# Reading the interface of a minibinder, round by round

A leucine on one helix of the target offers a hydrophobic foothold among acidic neighbours. It belongs to a CobQ/CobB/MinD/ParA nucleotide binding domain-containing protein from Actinomycetota, paired here with a 91-residue minibinder.

The target sequence, possibly one domain of the protein: MKIAVAGKGGSGKTTIAGTLARLLGRRGHDVLALDADTNPMLGVSLGIGPEETDLLMAVRQGVDAGHIGHEPTLEGMVDTFGRDAPDGVRLVLASRIEKVDPGCPCCGVSPEQLLRDLEGDNVVIADLEAGVGTLSRMPENGVDALLVITEPTVKSIEVARVVCALATERHPEVEVLVVANRVTSDTDRDAIAKGLDRDVFVVPEDESVADADRDGAAPVDVDDGSPAVAAVAALADRLDVRSKVSA

The starting binder: MSIEEELDKAFREDVREFREEAERNAKNMSKEELKEFFLDSLENLDEIMADLPGIEMDSKNFKKPDRSYWKIFKKYQDRMIKIILKYYRKK

Computed backbone of the complex, before any changes:
Amino acid sequence: MKIAVAGKGGSGKTTIAGTLARLLGRRGHDVLALDADTNPMLGVSLGIGPEETDLLMAVRQGVDAGHIGHEPTLEGMVDTFGRDAPDGVRLVLASRIEKVDPGCPCCGVSPEQLLRDLEGDNVVIADLEAGVGTLSRMPENGVDALLVITEPTVKSIEVARVVCALATERHPEVEVLVVANRVTSDTDRDAIAKGLDRDVFVVPEDESVADADRDGAAPVDVDDGSPAVAAVAALADRLDVRSKVSA
Amino acid sequence: MSIEEELDKAFREDVREFREEAERNAKNMSKEELKEFFLDSLENLDEIMADLPGIEMDSKNFKKPDRSYWKIFKKYQDRMIKIILKYYRKK
């Protein structure tokens, strides 16, 4: 099953993607977490940490420049340049690469190409770039579900509206779920639901998530029973995530 | 000794030298210099694999190198990351 996560920058998109990936890994799914953001911070929310995440970006830049070798197939790139995160999650930096050598079939790999061409029994969590870029370039049936993350602010709701409209227009068979993040009251929830004319899944504002963000840690490593983490666990149940789970 | 064992031995020696150089010099490097040192050392692993007799590297036909060679490459890449992180986190 392939799940894309979208929303305005700063909406908590990456935090929810990382938390969901960790919880699905704890449930025994084989999780592949794709970081498709131009500011790739998914490794921090997965629990790799900010320093290792920065070094992984440097490795990816060295590969993109042709200075560091890799297995020269799409499958090999995913296997070779992935990093293990806690709970058996595998991170892949999936930022767009310009095509470098027309003789190499693996050059120019993009997030939308990875989502299209990935096959297997993995659960894929793709943390998309902020806004609509990757979603607008994605072919039909690139993902099974789209999580649209929004917080109770006018700017975040407006981005969420644009993302939902694009998904309806270009990806009518994709299940779209609006995730209302940092909700403090029923007023916050109702404002988002009314603003988008959609039911919303609530993730409450949570001090332990704010602590994790401040410390460069994964929310599940700070308090895996916190209200926000529990809400993301319920989100995983709501998605009814299906994969071939090995015993 | 198999080609895989030769590759493993060569990578192990190169990573040992990387560790020793980091121990001598990493404290005096900036964060950016540490990144460059690390990336240059990863490039050495690629050169070792390209030069090892019995390994055929072809940019147009990557099926000749066994995935087991790339698995060894990744093993030592991960080890180099662990080594450099000890110094990188102090910057």
């Amino acid at each position: 099953m392939k799940i894309a996560v979208a929303g305005k920058g700063g909406s908590g998109k990456t935090t929810i993607a990382g938390t969901l990936a960790r919880l699905l890994g704890r449930r025994g799914h084989d999780v592949l977490a794709l970081d498709a953001d131009t500011n790739p911070m998914l490794g921090v929310s997965l629990g790799i940490g900010p320093e290792e995440t920065d070094l992984l970006m440097a490795v990816r830049q060295g590969v993109d420049a042709g200075h560091i070798g890799h297995e020269p197939t799409l499958e090999g790139m995913v296997d070779t340049f992935g990093r293990d995160a806690p709970d058996g999650v595998r991170l892949v930096l999936a930022s767009r690469i310009e095509k470098v050598d027309p003789g190499c079939p693996c050059c120019g790999v993009s997030p939308e190409q990875l989502l299209r061409d990935l096959e297997g029994d993995n659960v894929v969590i793709a943390d998309l770039e902020a806004g609509v870029g990757t979603l607008s370039r994605m072919p039909e049936n690139g993902v099974d579900a789209l999580l649209v993350i929004t917080e109770p602010t006018v700017k975040s709701i407006e981005v969420a509206r644009v993302v939902c409209a694009l998904a309806t227009e270009r990806h009518p068979e994709v299940e779209v779920l609006v995730v209302a993040n940092r909700v403090t009251s029923d007023t916050d929830r109702d404002a988002i639901a009314k603003g988008l004319d959609r039911d919303v899944f609530v993730v409450p504002e949570d001090e332990s998530v704010a602590d994790a963000d401040r410390d460069g840690a994964a929310p599940v490593d700070v308090d895996d029973g916190s209200p926000a983490v529990a809400a993301v666990a319920a989100l995983a149940d709501r998605l009814d995530v299906r994969s071939k789970v090995s015993a | 000794m198999s080609i895989e064992e030769e590759l493993d031995k060569a990578f192990r020696e190169d990573v040992r030298e990387f560790r020793e150089e980091a121990e001598r010099n990493a404290k005096n490097m900036s964060k950016e210099e540490l990144k460059e040192f690390f990336l240059d050392s990863l490039e050495n692993l690629d050169e070792i694999m390209a030069d090892l007799p019995g390994i055929e590297m072809d940019s147009k036909n990557f099926k000749k190198p066994d995935r087991s060679y790339w698995k060894i490459f990744k093993k030592y890449q991960d080890r180099m990351i662990k080594i450099i992180l000890k110094y990188y986190r102090k910057k």

All structures here, and every gain, loss or neutral effect, are computed rather than measured.

That leucine, target L55, shares its helix with E51, E52, D54, A58 and V59. The site continues through a loop from H67 to P72, a helix bearing E75, D79 and T80, and a strand bearing R83. The binder meets it mainly with helices 2 and 3. Each round makes several replacements in the current lead, the best binder so far, and is judged against it.

## The central loop and the acidic helices

Round 1 makes F38->L + R67->S, and the variant ranks far lower. In the current lead, F38 on helix 2 rests against target L55 and V59, while R67 on helix 3 forms salt bridges with target E71 and D79. Leucine offers less surface than phenylalanine, and serine has neither arginine's reach nor its charge. Either loss could matter, but the variant has no reliable pose to inspect.

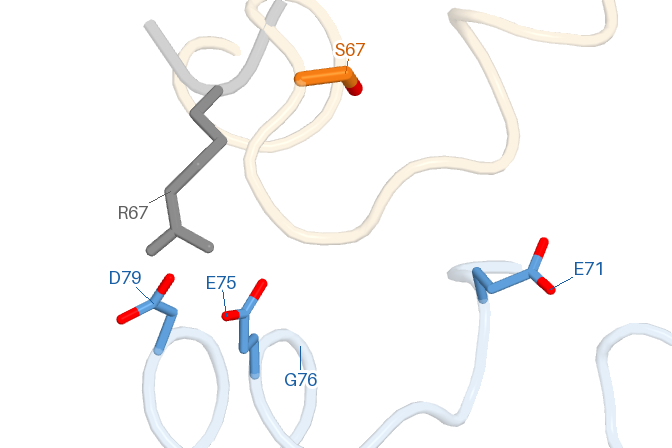
R67->S near target E71, E75, G76 and D79, with the old side chain gray, the new one orange and target residues blue. The close-ups each come from a single predicted structure, whose polar contacts are dashed; the discussion ignores those that don't recur across predictions.

With K35->Q + E43->D + F62->W + K74->D in round 2, the modelled interaction gets much weaker. Binder K35 pairs with target D54, E43 lies against target H67, and loop residue F62 meets target P72 and C104. Binder K74 touches target T80 and hydrogen-bonds to the G82 backbone. The new contacts are uncertain, though removing two positive charges and adding an acid plausibly suits this acidic surface poorly.

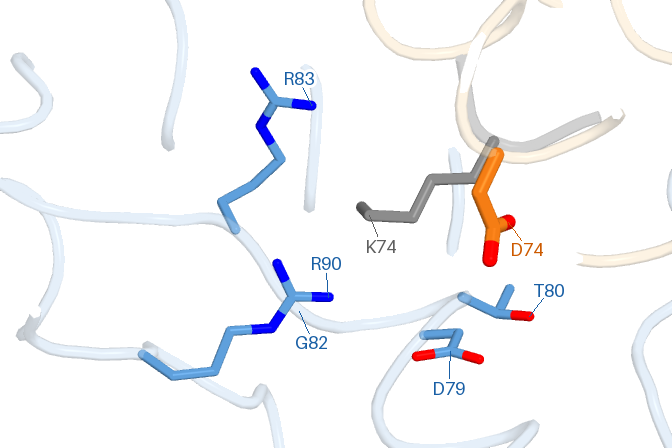
K74->D with target D79, T80, G82, R83 and R90.

Round 3, D46->S + P53->A + E56->D + K90->E, leaves the ranking about the same. On helix 2, D46 only grazes target G69, whereas serine hydrogen-bonds to its backbone. The other positions make no lasting target contact before or after. The added bond brings no evident net gain, and the starting design remains the current lead.

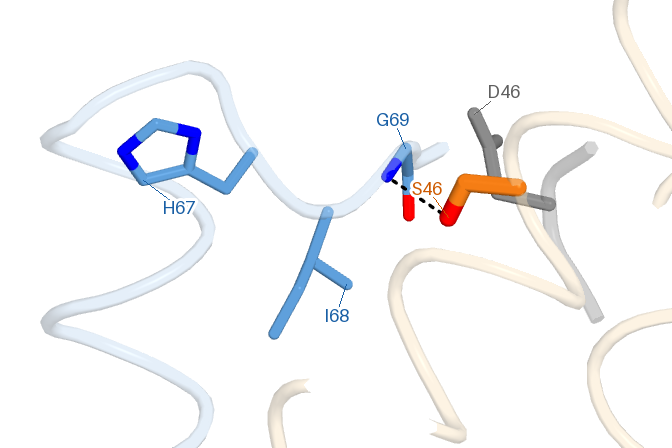
D46->S beside target H67, I68 and G69.

Round 4 combines D78->Y + Y88->F on helix 3 and ranks much lower. Binder D78 forms a salt bridge with target R83, which tyrosine cannot reproduce. Binder Y88 lies across target E51, D54 and L55 and hydrogen-bonds to D54; phenylalanine keeps the ring but lacks the hydroxyl. The variant cannot be placed confidently, and either lost polar group may contribute.

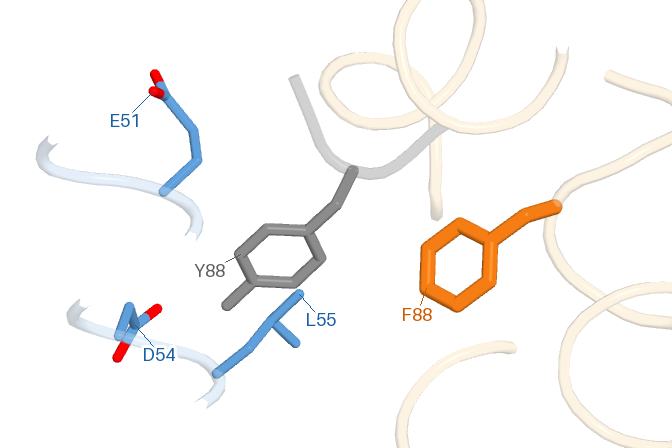
Y88->F, overlaid on the earlier pose, with target E51, D54 and L55.

In round 5, L42->F + D46->N + K74->Q + Y88->F weakens the modelled interaction. The pose shifts, with binder F42 still on target I68 and N46 bonding to the backbones of target H67 and G69. Binder Q74 meets target D79 instead of T80 and G82, while F88 keeps its packing but loses the bond to target D54. Both variants carrying F88 fall behind, which suggests a useful hydroxyl without isolating its effect.

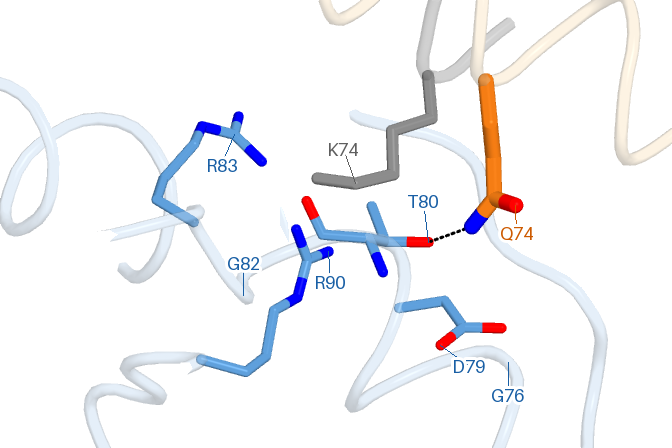
K74->Q among target G76, D79, T80, G82, R83 and R90.

## The hydrophobic patch at target L55, V59 and I68

Round 6 introduces K31->Y + L42->I + F73->T + Q77->A, which ranks far below the current lead. Binder L42 sits against target I68. The others make only glancing contacts: K31 with target D54, F73 with G69, and Q77 with V59, I68 and T80. Shrinking the side chains at 73 and 77 might loosen local packing, but without a dependable pose the contacts do not explain the drop.

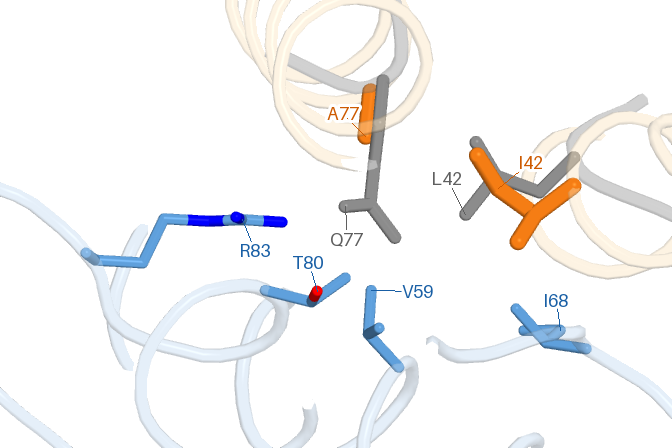
L42->I + Q77->A, overlaid on the earlier pose, with target V59, I68, T80 and R83.

The pair L39->D + E43->I in round 7 makes the modelled interaction far weaker. Both sit on helix 2, where L39 covers target A58 and V59 and E43 leans on target H67. No trustworthy arrangement emerges for the variant. Aspartate is a reasonable suspect, because a charge pressed against a nonpolar surface gives up water without gaining a partner.

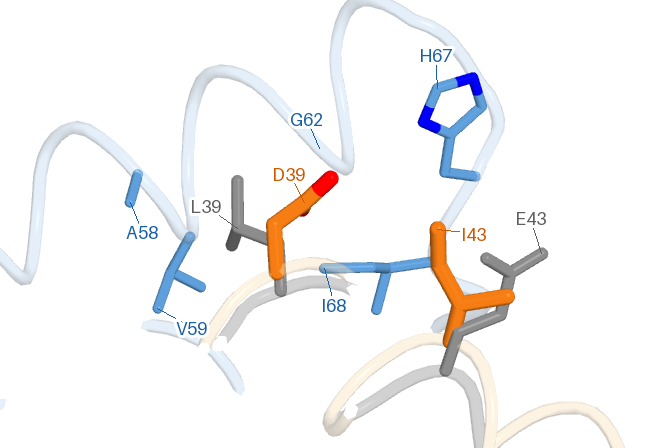
L39->D + E43->I facing target A58, V59, G62, H67 and I68.

Round 8 tries D46->E + D78->E + I84->A + L85->R and ranks far lower. On helix 3, I84 and L85 both contact target L55, and L85 also touches target E51 and E52. Alanine and arginine would probably cover the leucine less well, even though arginine complements the nearby acids. With the pose unresolved, the longer acids at binder positions 46 and 78 may share responsibility.

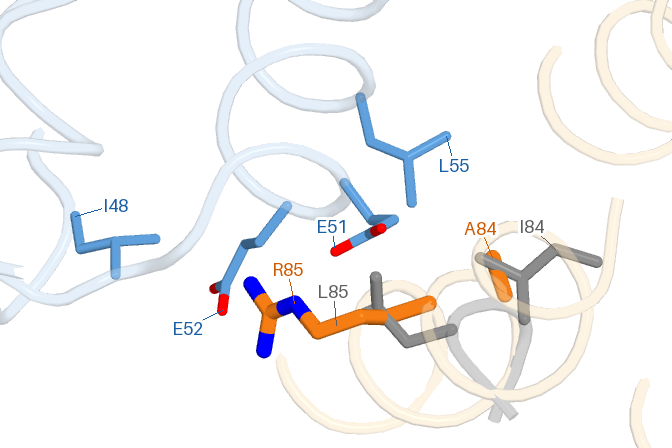
L85->R + I84->A, overlaid on the earlier pose, with target I48, E51, E52 and L55.

## Around target E52, D79 and R83

After D46->N + I81->T in round 9, the ranking is essentially unchanged. Binder N46 hydrogen-bonds to the target G69 backbone, as serine does in round 3. On helix 3, I81 packs against target E52 and R83, and threonine exchanges that for a hydrogen bond to R83. Position 81 appears to tolerate a polar side chain, but neither replacement is kept.

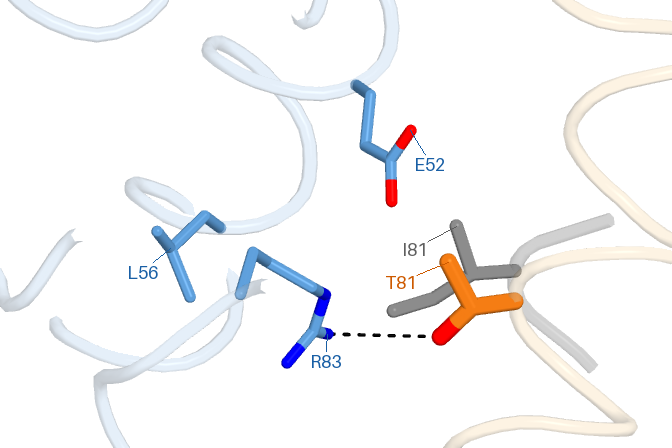
I81->T near target E52, L56 and R83.

Round 10 brings D14->E + K74->L + I81->R + I84->V, and the modelled interaction gets stronger. Binder R81 forms a salt bridge with target E52, despite lying near the positive R83. Binder L74 rests on target D79, giving up lysine's backbone bond but also its closeness to the like charge of target R90. Binder V84 only brushes target L55, and position 14 stays off the interface.

Elsewhere, binder D46 gains a bond to the target G69 backbone, while binder D78 loses its salt bridge. Better charge placement may outweigh the losses, though no replacement earns the credit alone. All four pass into the current lead.

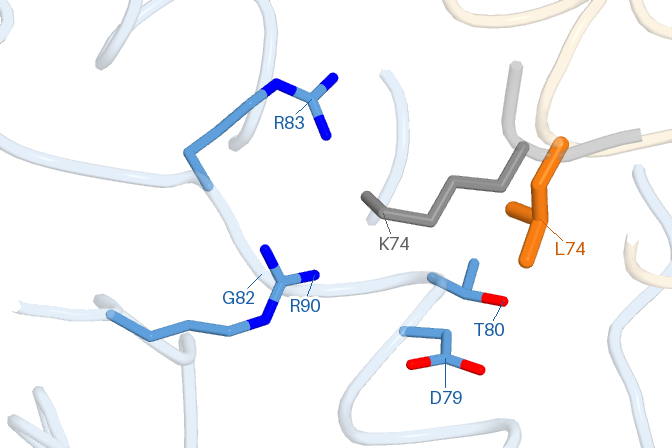
K74->L with target D79, T80, G82, R83 and R90.

## The target loop and the length of binder helix 3

In round 11, E36->Q + L42->I + M57->K + K60->E ranks higher and becomes the current lead. Binder I42 meets target I68 just as leucine does, and the other three positions have no persistent target contact. Binder F73 even loses its packing against I68, so the contacts do not account for the gain. L42->I also appears in round 6, a reminder that a group's outcome is no verdict on each member.

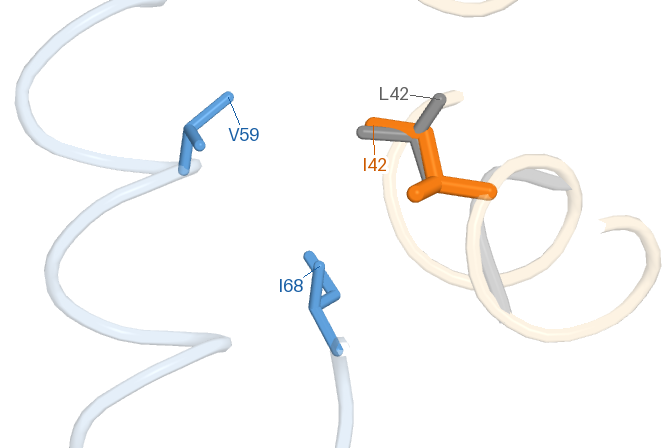
L42->I beside target V59 and I68.

Round 12 applies K64->Y + F73->A + R81->L + Y88->V, giving a weaker modelled interaction. In the binder loop, Y64 keeps contact with target P72 and adds a hydrogen bond to D101, while A73 on helix 3 loses its light touch on the target. Binder L81 packs against target L55 and R83 but cannot form the E52 salt bridge. Binder V88 retains target E51 while losing D54 and L55. These losses probably outweigh the new contacts.

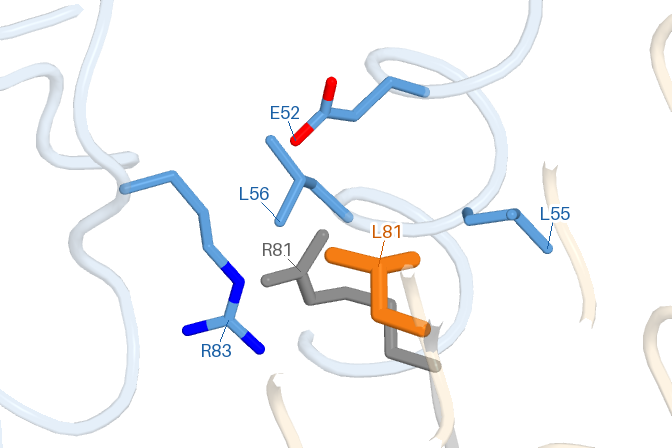
R81->L among target E52, L55, L56 and R83.

With E43->H + L74->V + D78->Q + R89->I, round 13 ranks much lower. In the current lead, E43, L74 and R89 touch target H67, D79 and E51 respectively, and D78 has no stable partner. The variant's placement is too uncertain to show new contacts. Valine and isoleucine are shorter than the residues they replace and less favorable in helices, which might cost both reach and stability.

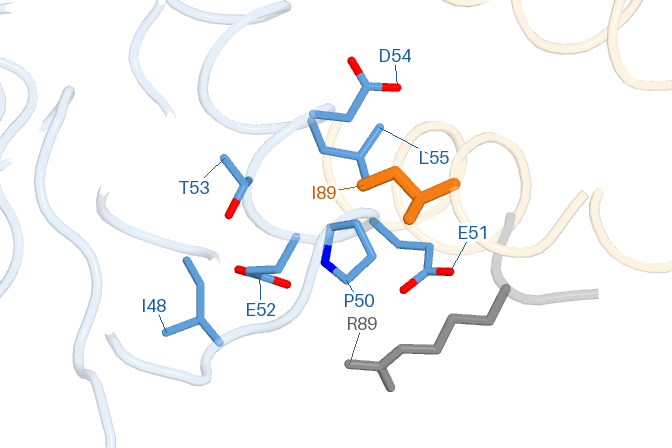
R89->I, overlaid on the earlier pose, with target I48 and P50 through L55.

Round 14 makes Q36->E + F73->L + L74->K + K90->E, and the modelled interaction weakens sharply. Binder K74 still touches target D79 and bonds to its backbone, but brings a positive charge near target R83. Binder R67 loses its salt bridge to D79, and L73 makes no lasting contact. Positions 36 and 90 remain off the interface, although their added negative charge may disfavor an acidic partner.

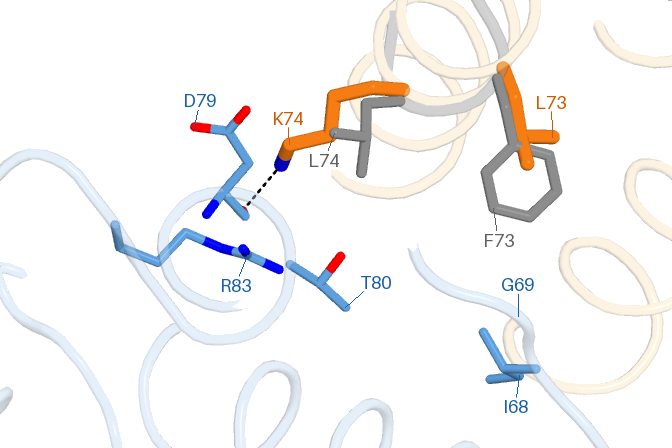
L74->K + F73->L with target I68, G69, D79, T80 and R83.

The set I42->Y + F62->W + W70->Y + V84->F in round 15 ranks far lower. Binder W70 spreads across target G69, H70 and E71, a stretch that tyrosine's smaller ring may cover less well. The other replacements add bulk where I42 meets target I68, F62 meets target G103 and C104, and V84 approaches target L55. Crowding is plausible, but there is no reliable pose to confirm it.

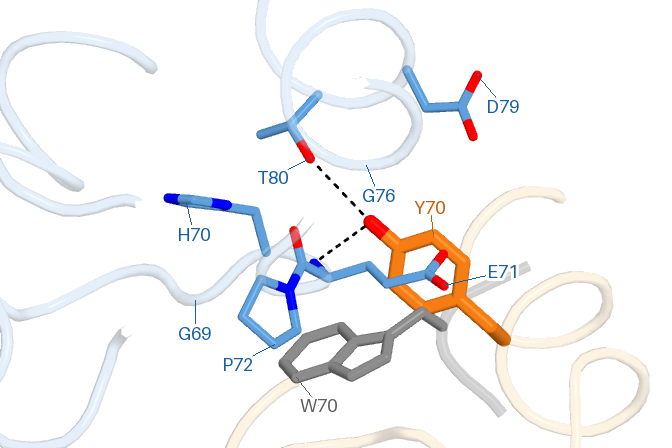
W70->Y with target G69, H70, E71, P72, G76, D79 and T80.

Round 16 tests I42->L + K64->N + F73->L + L74->K, which ranks lower. Binder L42 keeps target I68 and L73 touches target G69, but N64 loses the contact with target P72. Binder K74 again lies on target D79 with its charge near R83. Repulsion fits both this result and round 14, though F73->L accompanies the lysine each time.

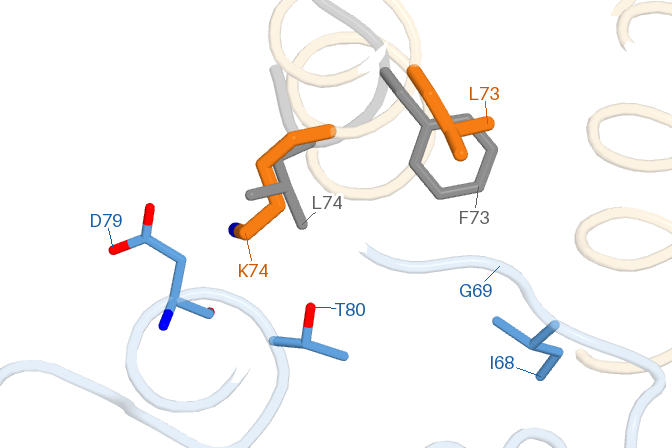
L74->K + F73->L beside target I68, G69, D79 and T80.

## The binder backbone at either end of helix 3

In round 17, D66->P + K86->P strengthens the modelled interaction, and both replacements are kept. Neither position holds a target contact before or after, and binder L85 loses its packing against target L55, so the contacts leave the gain unexplained. P66 might stiffen the loop leading into helix 3. P86 lies within that helix, where proline is usually disruptive, so the result makes a poor general rule.

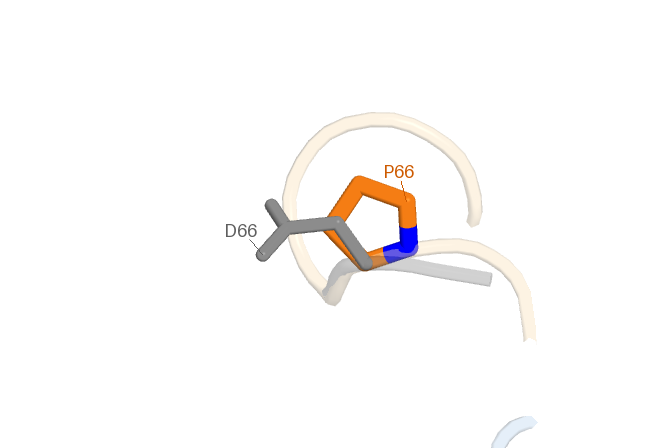
D66->P, with no target residue close enough to be drawn.

## The whole interface

The round 17 design is the best overall and ranks far higher than the start. It carries D14->E + K74->L + I81->R + I84->V from round 10, E36->Q + L42->I + M57->K + K60->E from round 11, and D66->P + K86->P.

The final binder: MSIEEELDKAFREEVREFREEAERNAKNMSKEELKQFFLDSIENLDEIMADLPGIEKDSENFKKPPRSYWKIFLKYQDRMRKIVLPYYRKK

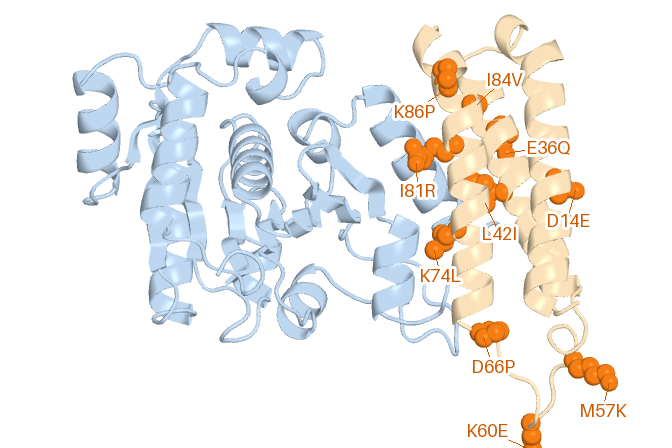
The final complex, with the target pale blue, the binder pale orange and side chains that differ from the start as orange spheres.

The predictions favor a hydrophobic centre on binder helix 2: aromatic F38 against target L55 and V59, L39 against A58, and an aliphatic residue at 42 against I68. On helix 3, they favor the broad ring of W70 along target G69 to E71, leucines at 74 and 85, and a tyrosine at 88 that both covers target L55 and hydrogen-bonds to D54.

Around this centre, they favor long, positive side chains that reach the target's acids: binder K35 to D54, R67 to E71, E75 and D79, K71 to D79, and R81 to E52.

Because the replacements come in groups, the cautions are inferences. The predictions favor avoiding charge at binder positions 39 and 85, lysine at 74 near the target's arginines, bulky rings at 42 and 84, and replacements that strip R67 of its charge or Y88 of its hydroxyl.